Designing a minibinder against a Treponema lipoate-protein ligase

How does a small protein grip a surface that is oily in one place and charged right beside it? This site on a lipoate-protein ligase from an unclassified Treponema sets aromatic and aliphatic side chains among both acids and bases. A binder has to cover the nonpolar parts without stranding a charge away from water. Every structure and every effect on binding described here comes from a computer prediction, with nothing measured.

The target sequence is: MKVSSVTKPPGCKLIRVDAEIVDSVLVSLSVRGDFFAIPEEGFDRMEARFAGTRVEDLARRFDELAAEEGVEPYGITGEGLAFAVGAAIDGTRI

The starting binder, 87 residues long, is: GKSIAEILIERYPINVWIFDGNIYVFFYLNDKRALPFRVDKDGNVVFLGESKPREIIPDPEKEVRAVLDSLSDEDLEIILKALEAAQ

Modelled complex:
Amino acid sequence: MKVSSVTKPPGCKLIRVDAEIVDSVLVSLSVRGDFFAIPEEGFDRMEARFAGTRVEDLARRFDELAAEEGVEPYGITGEGLAFAVGAAIDGTRI
Amino acid sequence: GKSIAEILIERYPINVWIFDGNIYVFFYLNDKRALPFRVDKDGNVVFLGESKPREIIPDPEKEVRAVLDSLSDEDLEIILKALEAAQ
Repeated sequence: MKVSSVTKPPGCKLIRVDAEIVDSVLVSLSVRGDFFAIPEEGFDRMEARFAGTRVEDLARRFDELAAEEGVEPYGITGEGLAFAVGAAIDGTRI
Repeated sequence: GKSIAEILIERYPINVWIFDGNIYVFFYLNDKRALPFRVDKDGNVVFLGESKPREIIPDPEKEVRAVLDSLSDEDLEIILKALEAAQ
């Protein structure tokens, strides 16, 4: 299932997500928006490593990956990303 | 003459974020380069490192102006000099 959203989660900037989800597991996740993540190449690695994550674990996984890749996010949080993906799932359903 | 805030608004697409008592001001130089700054609770300007923007979505000018008008001229001058040096 391919889903997308544009949202402004609480405490965040605008977050655009495009995701592919199978059985509540992320196959892929693309994250864009007017937030910043420094260094950018670290965020690119985080983005790739969301594959295999259950949607319900996304907020925790964001925080783990940011720590592992040495990324400081500004205007995006794990909870905000989970909110955006949740909105994408709800907004894409018929 | 124009204020420093007016000069910045005219020159750059700008995104602002207020969080946990800090003011974040993100200046887009182009689709590959942005200069993010944090103005902390004590009024210190911290350059957060040049970044590639994930997407350019500037905030409306009214919102940007309100935030920039809240900053001191000293802080705005530091930011302007950094932006000019980057170009």

The binder lays its sheet against the target's F36, I38 and Y74, while a loop reaches toward the acidic E40, D44 and E47. Each round makes swaps in the binder and is compared with the parent, the best design so far.

What does S51A+I57K+A85K do to the starting design? Predicted binding is essentially unchanged, so the parent stays. Without its hydroxyl, binder residue 51 still touches target I38 but leaves F36. The new K57 lies against target D34 as isoleucine did, with no salt bridge, and position 85 remains off the interface. Elsewhere, binder N15 gains a hydrogen bond to the target's D34 backbone while binder E55 loses one to target G33.

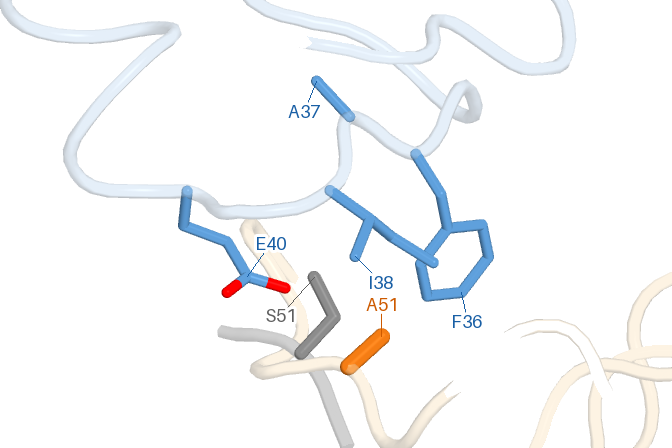
S51A beside target F36, A37, I38 and E40, with the old side chain in gray, the new one in orange and target residues in blue. Only one of the repeated predictions is pictured each time, with dashes for its possible hydrogen bonds; the description keeps to bonds found in a majority of the models.

How does I56Y, in the binder's loop, fare? It ranks higher and becomes the parent. Neither isoleucine nor tyrosine keeps hold of the target, so the effect is probably indirect, perhaps through the shape of the loop. Binder P53 and N15 now meet target F36 as S51 leaves it, and N15 hydrogen-bonds to the target's D34 backbone.

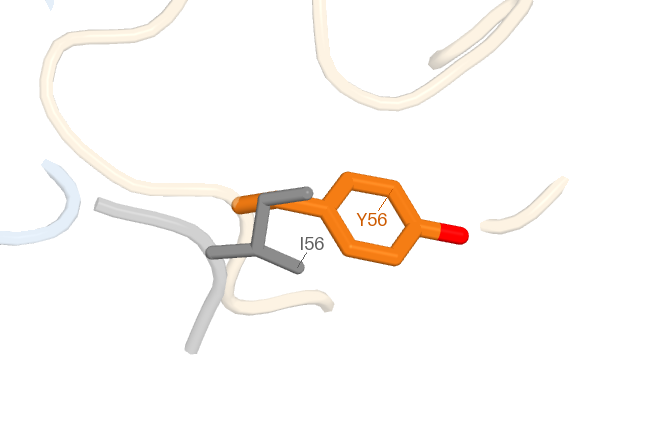
I56Y, with no target residue near enough to be drawn.

What happens with P36L+S51A+I57K? Predicted binding is stronger, and all three swaps carry forward. The binder's proline reached only target I38, whereas leucine spans F36, I38 and Y74. A51 just grazes the target, and K57 now forms a salt bridge with target D34 and touches L14. Leucine's wider nonpolar cover is a plausible cause, since the other two swaps were in the neutral first round, but the parent has changed since then.

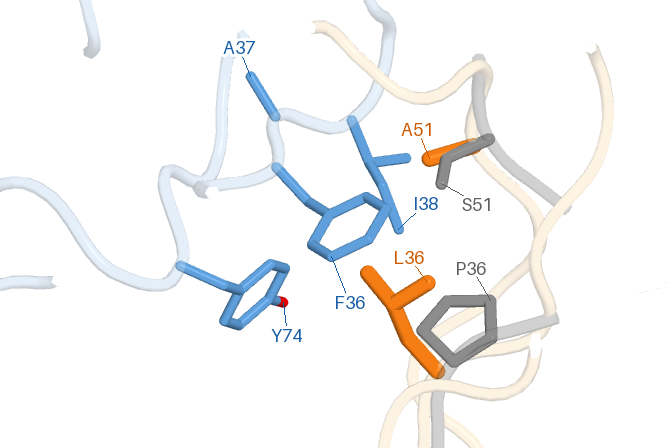
S51A and P36L with target F36, A37, I38 and Y74.

Where does W17L+F19Y+Y28I+R54W land? It ranks far lower, and the model cannot place the binder reliably. In the parent, binder W17 lies against target K13, Y74 and G75, F19 against G11, and Y28 against F36, while R54 pairs with target D44. Shrinking two aromatic residues and removing a positive charge could each hurt, but their shares cannot be separated.

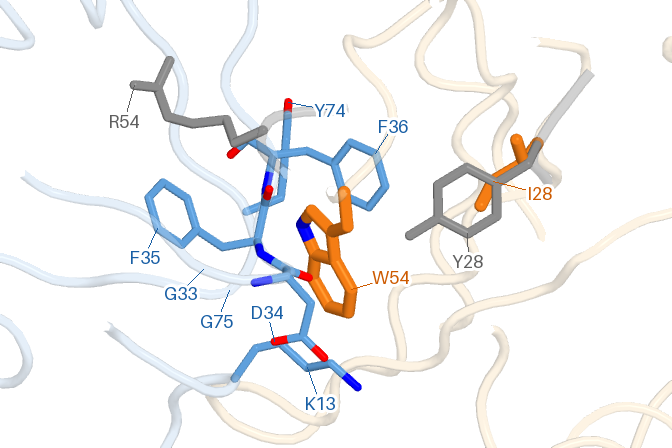
R54W and Y28I laid onto the parent's pose, with target K13, G33, D34, F35, F36, Y74 and G75.

And Y28H+K52E+E55I+D59E? Predicted binding is much weaker, again with no trustworthy arrangement of the complex. The parent's E55 pairs with target R16, which isoleucine cannot do, and K52E puts an acid where the lysine lay beside target E40. The binder's Y28 contact with target F36 and its D59 salt bridge to K13 are also at stake, so no one swap can be blamed.

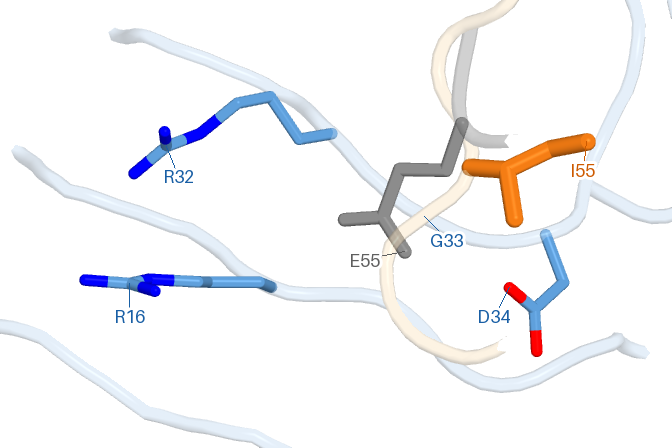
E55I with target R16, R32, G33 and D34.

What comes of Y28D+E50I+A51L? The design falls far below the parent. Binder residue 28, now an aspartate, leaves target F36, and residue 50 gives up a faint contact with I38. The larger L51 does reach target F36, I38 and E40, but binder N15, V16 and W17 lose their hydrogen bonds to target K13 and G11. Added bulk in one place may have shifted the sheet's edge in another.

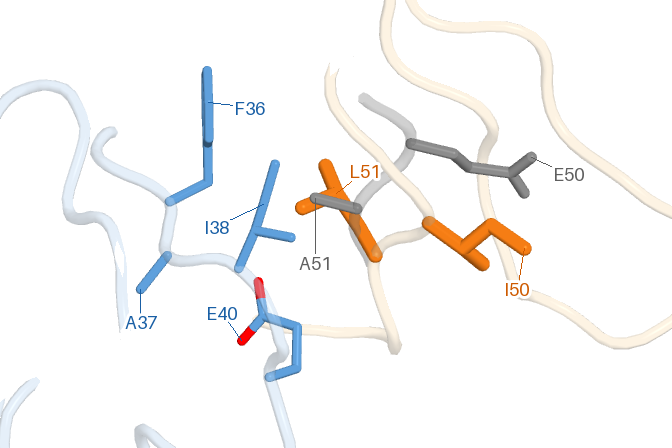
A51L and E50I with target F36, A37, I38 and E40.

How does F19N+D59Y compare? Predicted binding is weaker. Asparagine only brushes target G11, where the binder's phenylalanine rested. Y59 touches and hydrogen-bonds to target K13, but the aspartate's salt bridge is gone, as is binder E55's backbone bond to target G33. Those losses may outweigh the relief of removing an acid near target D34.

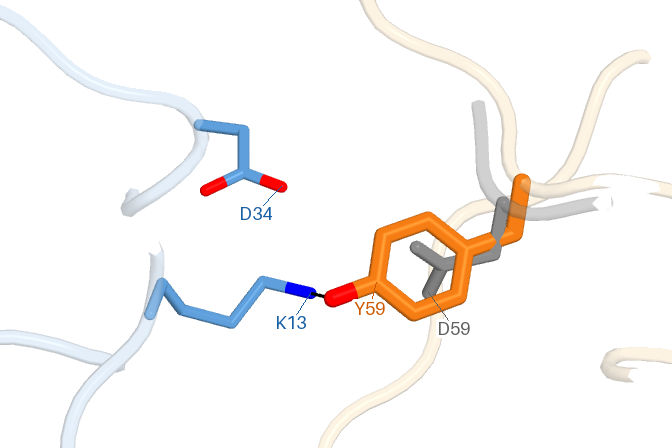
D59Y with target K13 and D34.

What does a single methyl group count for, in A34G? Predicted binding is far weaker without it. The binder's alanine touched target F36, and glycine does not. Binder Y28 also loses F36, and hydrogen bonds from N15 and W17 disappear. The methyl probably helps seat the target's ring, and glycine may also loosen the binder's strand.

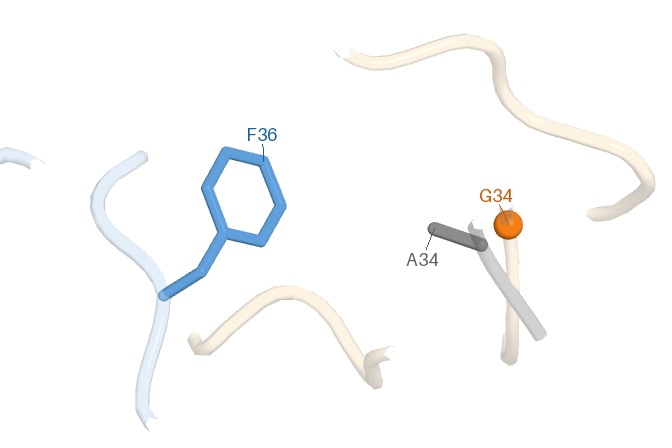
A34G next to target F36.

What about K52R, one base for another? It ranks lower. Arginine keeps the lysine's contact with target E40 and adds a salt bridge to D44, so the contacts do not explain the drop. An extra ion pair in a model is no guarantee of a higher rank.

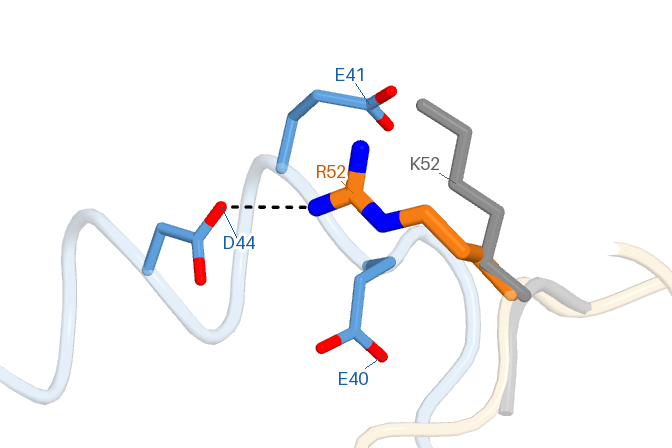
K52R with target E40, E41 and D44.

What follows from V16T+D31K+S72T+D75N? Predicted binding is stronger, and this becomes the parent. Binder residue 16 holds target K13 through its backbone both before and after, and the other three positions make no lasting contact. Binder N15 regains its bond to the target's D34 backbone while E55 loses its bond to G33. The contacts offer no clear cause, though the binder does become less negative overall.

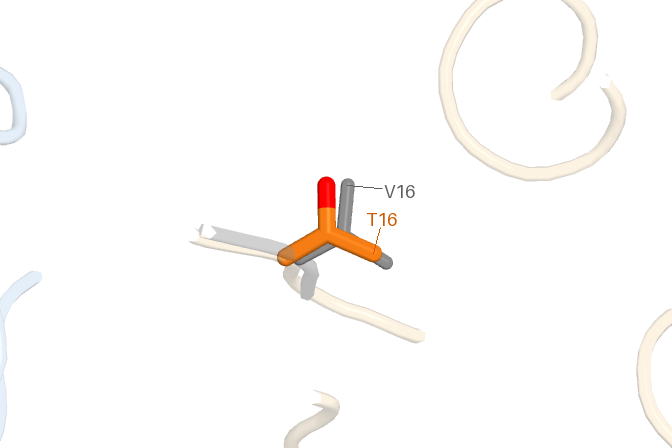
V16T, with no target residue within drawing range.

How does the new parent take T16S+G49Q+A51G+K57E? The variant ranks much lower. Binder S16 keeps the backbone bond, Q49 gains a hydrogen bond to target Y74, and G51 hardly reaches I38, which binder L36 also loses. E57 pairs with target R16 but sets a negative charge beside D34, the lysine's former partner. That repulsion and the thinner cover on I38 are both plausible costs.

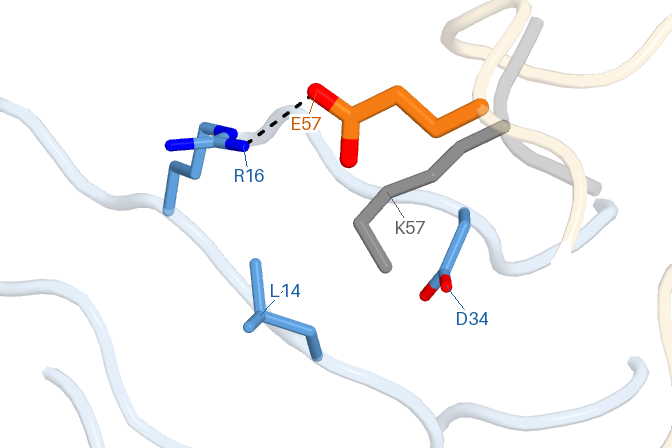
K57E with target L14, R16 and D34.

What if R54E is made alone? Predicted binding weakens sharply. The binder's arginine lay along target F35 and F43, hydrogen-bonded to the V31 backbone and paired with E40 and D44. Glutamate still touches the rings, but loses those polar links and faces D44 with the same charge. Binder K57's salt bridge to target D34 goes too. This acidic pocket appears to need a positive charge as well as a side chain to fill it.

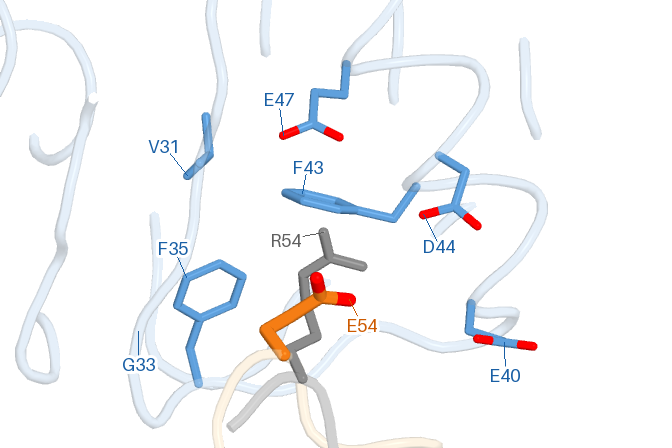
R54E with target V31, G33, F35, E40, F43, D44 and E47.

Where does T16V+F19K+K31D leave things? It ranks about level, and the parent is kept. Binder V16 makes the same backbone bond to target K13, residue 31 stays clear of the interface, and K19 only skims target G11 and T77, where phenylalanine sat. Unless the effects cancel, neither that ring nor the two earlier swaps undone here matters much.

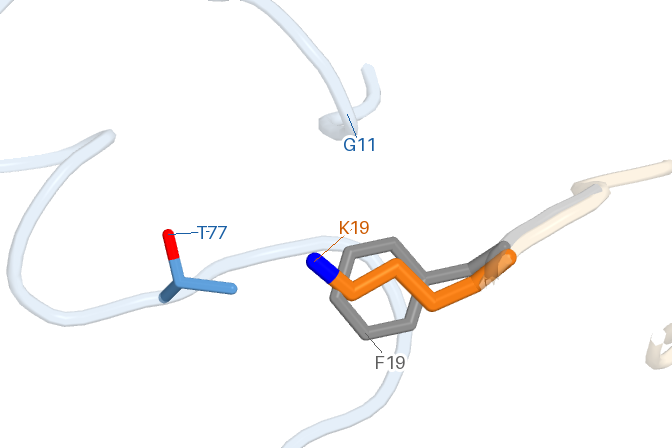
F19K with target G11 and T77.

What is the effect of A51S+K57R? The design ranks higher, and both swaps are kept. Binder S51 trades alanine's contact with target I38 for one with F36 and hydrogen-bonds to the A37 backbone. R57 preserves the salt bridge to target D34, despite nearing the like-charged R16, and binder E55 recovers its backbone bond to G33. A better-secured loop may explain the gain, though neither swap is tested alone.

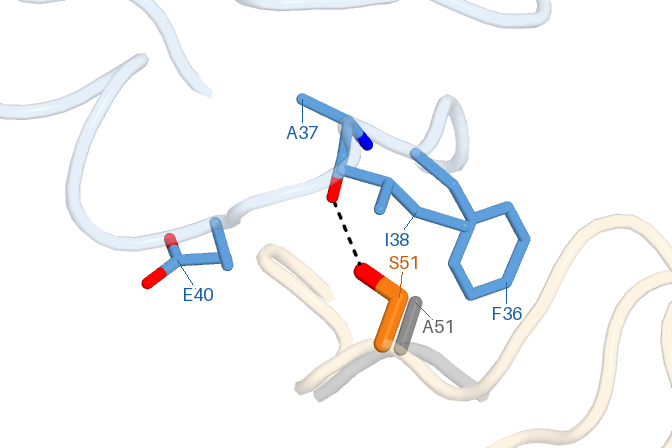
A51S with target F36, A37, I38 and E40.

How does Y24R turn out? Predicted binding is weaker. The binder's tyrosine rested against target Y74, while arginine finds no steady partner. Arginine can stack on aromatic rings, but here the flat, less flexible tyrosine seems the better fit.

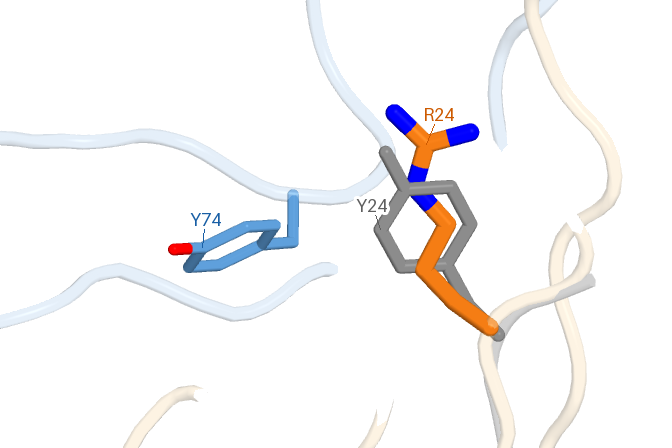
Y24R near target Y74.

What does Y28L+L36F+L48E+R57H bring? It ranks far below the parent. Binder L28 fails to reach target F36, although the new phenylalanine at binder position 36 touches the same residues as leucine did. Binder E48 adds a hydrogen bond to target Y74 but brings charge to a largely nonpolar patch. H57 hydrogen-bonds to target D34 in place of the salt bridge. Every variant lacking Y28 has done badly, though always with other swaps present.

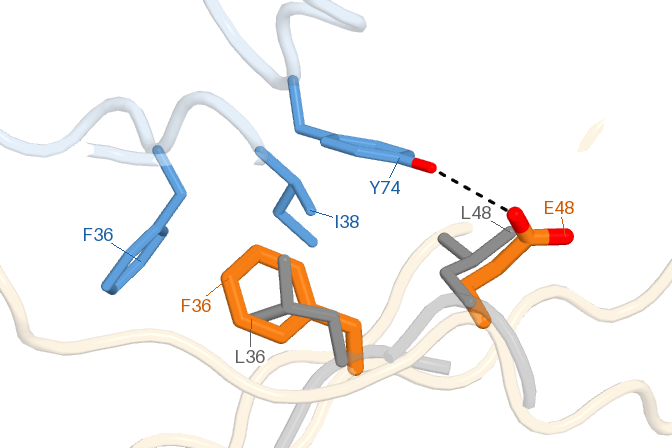
L36F and L48E with target F36, I38 and Y74.

And how does N15W+F19N do? Predicted binding is much weaker. Binder W15 spreads over target K13, F36, Y74 and G75 and keeps the bond to the D34 backbone, but loses asparagine's hydrogen bond to K13. N19 leaves target G11, and binder S51 and E55 lose their bonds to the target backbone. Since position 19 tolerated lysine, crowding by tryptophan is a reasonable suspect, but F19N also appeared in an earlier lower-ranked round.

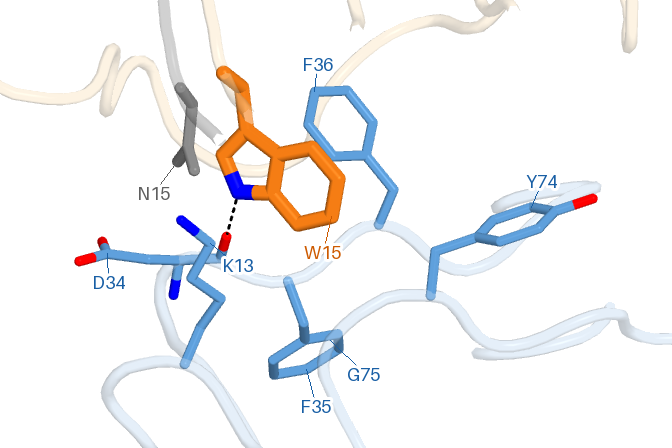
N15W with target K13, D34, F35, F36, Y74 and G75.

The best design overall is the one made by A51S+K57R. It ranks far higher than the start and has a confidently predicted interface. Its net changes are V16T+D31K+P36L+I56Y+I57R+S72T+D75N, with position 51 back at serine.

Its sequence is: GKSIAEILIERYPINTWIFDGNIYVFFYLNKKRALLFRVDKDGNVVFLGESKPREYRPDPEKEVRAVLDSLTDENLEIILKALEAAQ

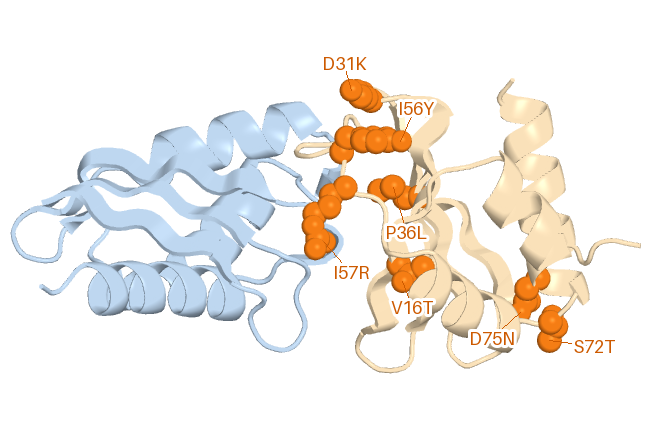
The whole final complex, with the target in pale blue, the binder in pale orange and side chains that differ from the start as orange spheres.

So what does this target want? The predictions favor close nonpolar cover of its F36, I38 and Y74, supplied by the binder's aromatic W17, Y24, F26 and Y28, the small A34, and leucines at 36 and 48. Single swaps support Y24 and A34 directly, while the others rest on contacts or combined swaps. Beyond that patch, the clearest preference is for binder R54 in the pocket formed by target F35, F43, E40, D44 and E47.

Around the rim, the favored design matches charges, with binder E55 facing target R16, D59 facing K13, and a base at 57 facing D34. Compact polar residues at binder positions 15 and 51 hydrogen-bond to the target backbone. Lysine is preferred to arginine at 52, and tyrosine to isoleucine at 56, for reasons the contacts leave open. The predictions argue against an acid at binder position 54, glycine at 34 and arginine at 24, and more tentatively against replacing Y28, an acid at 57, or bulk at 15 and 51.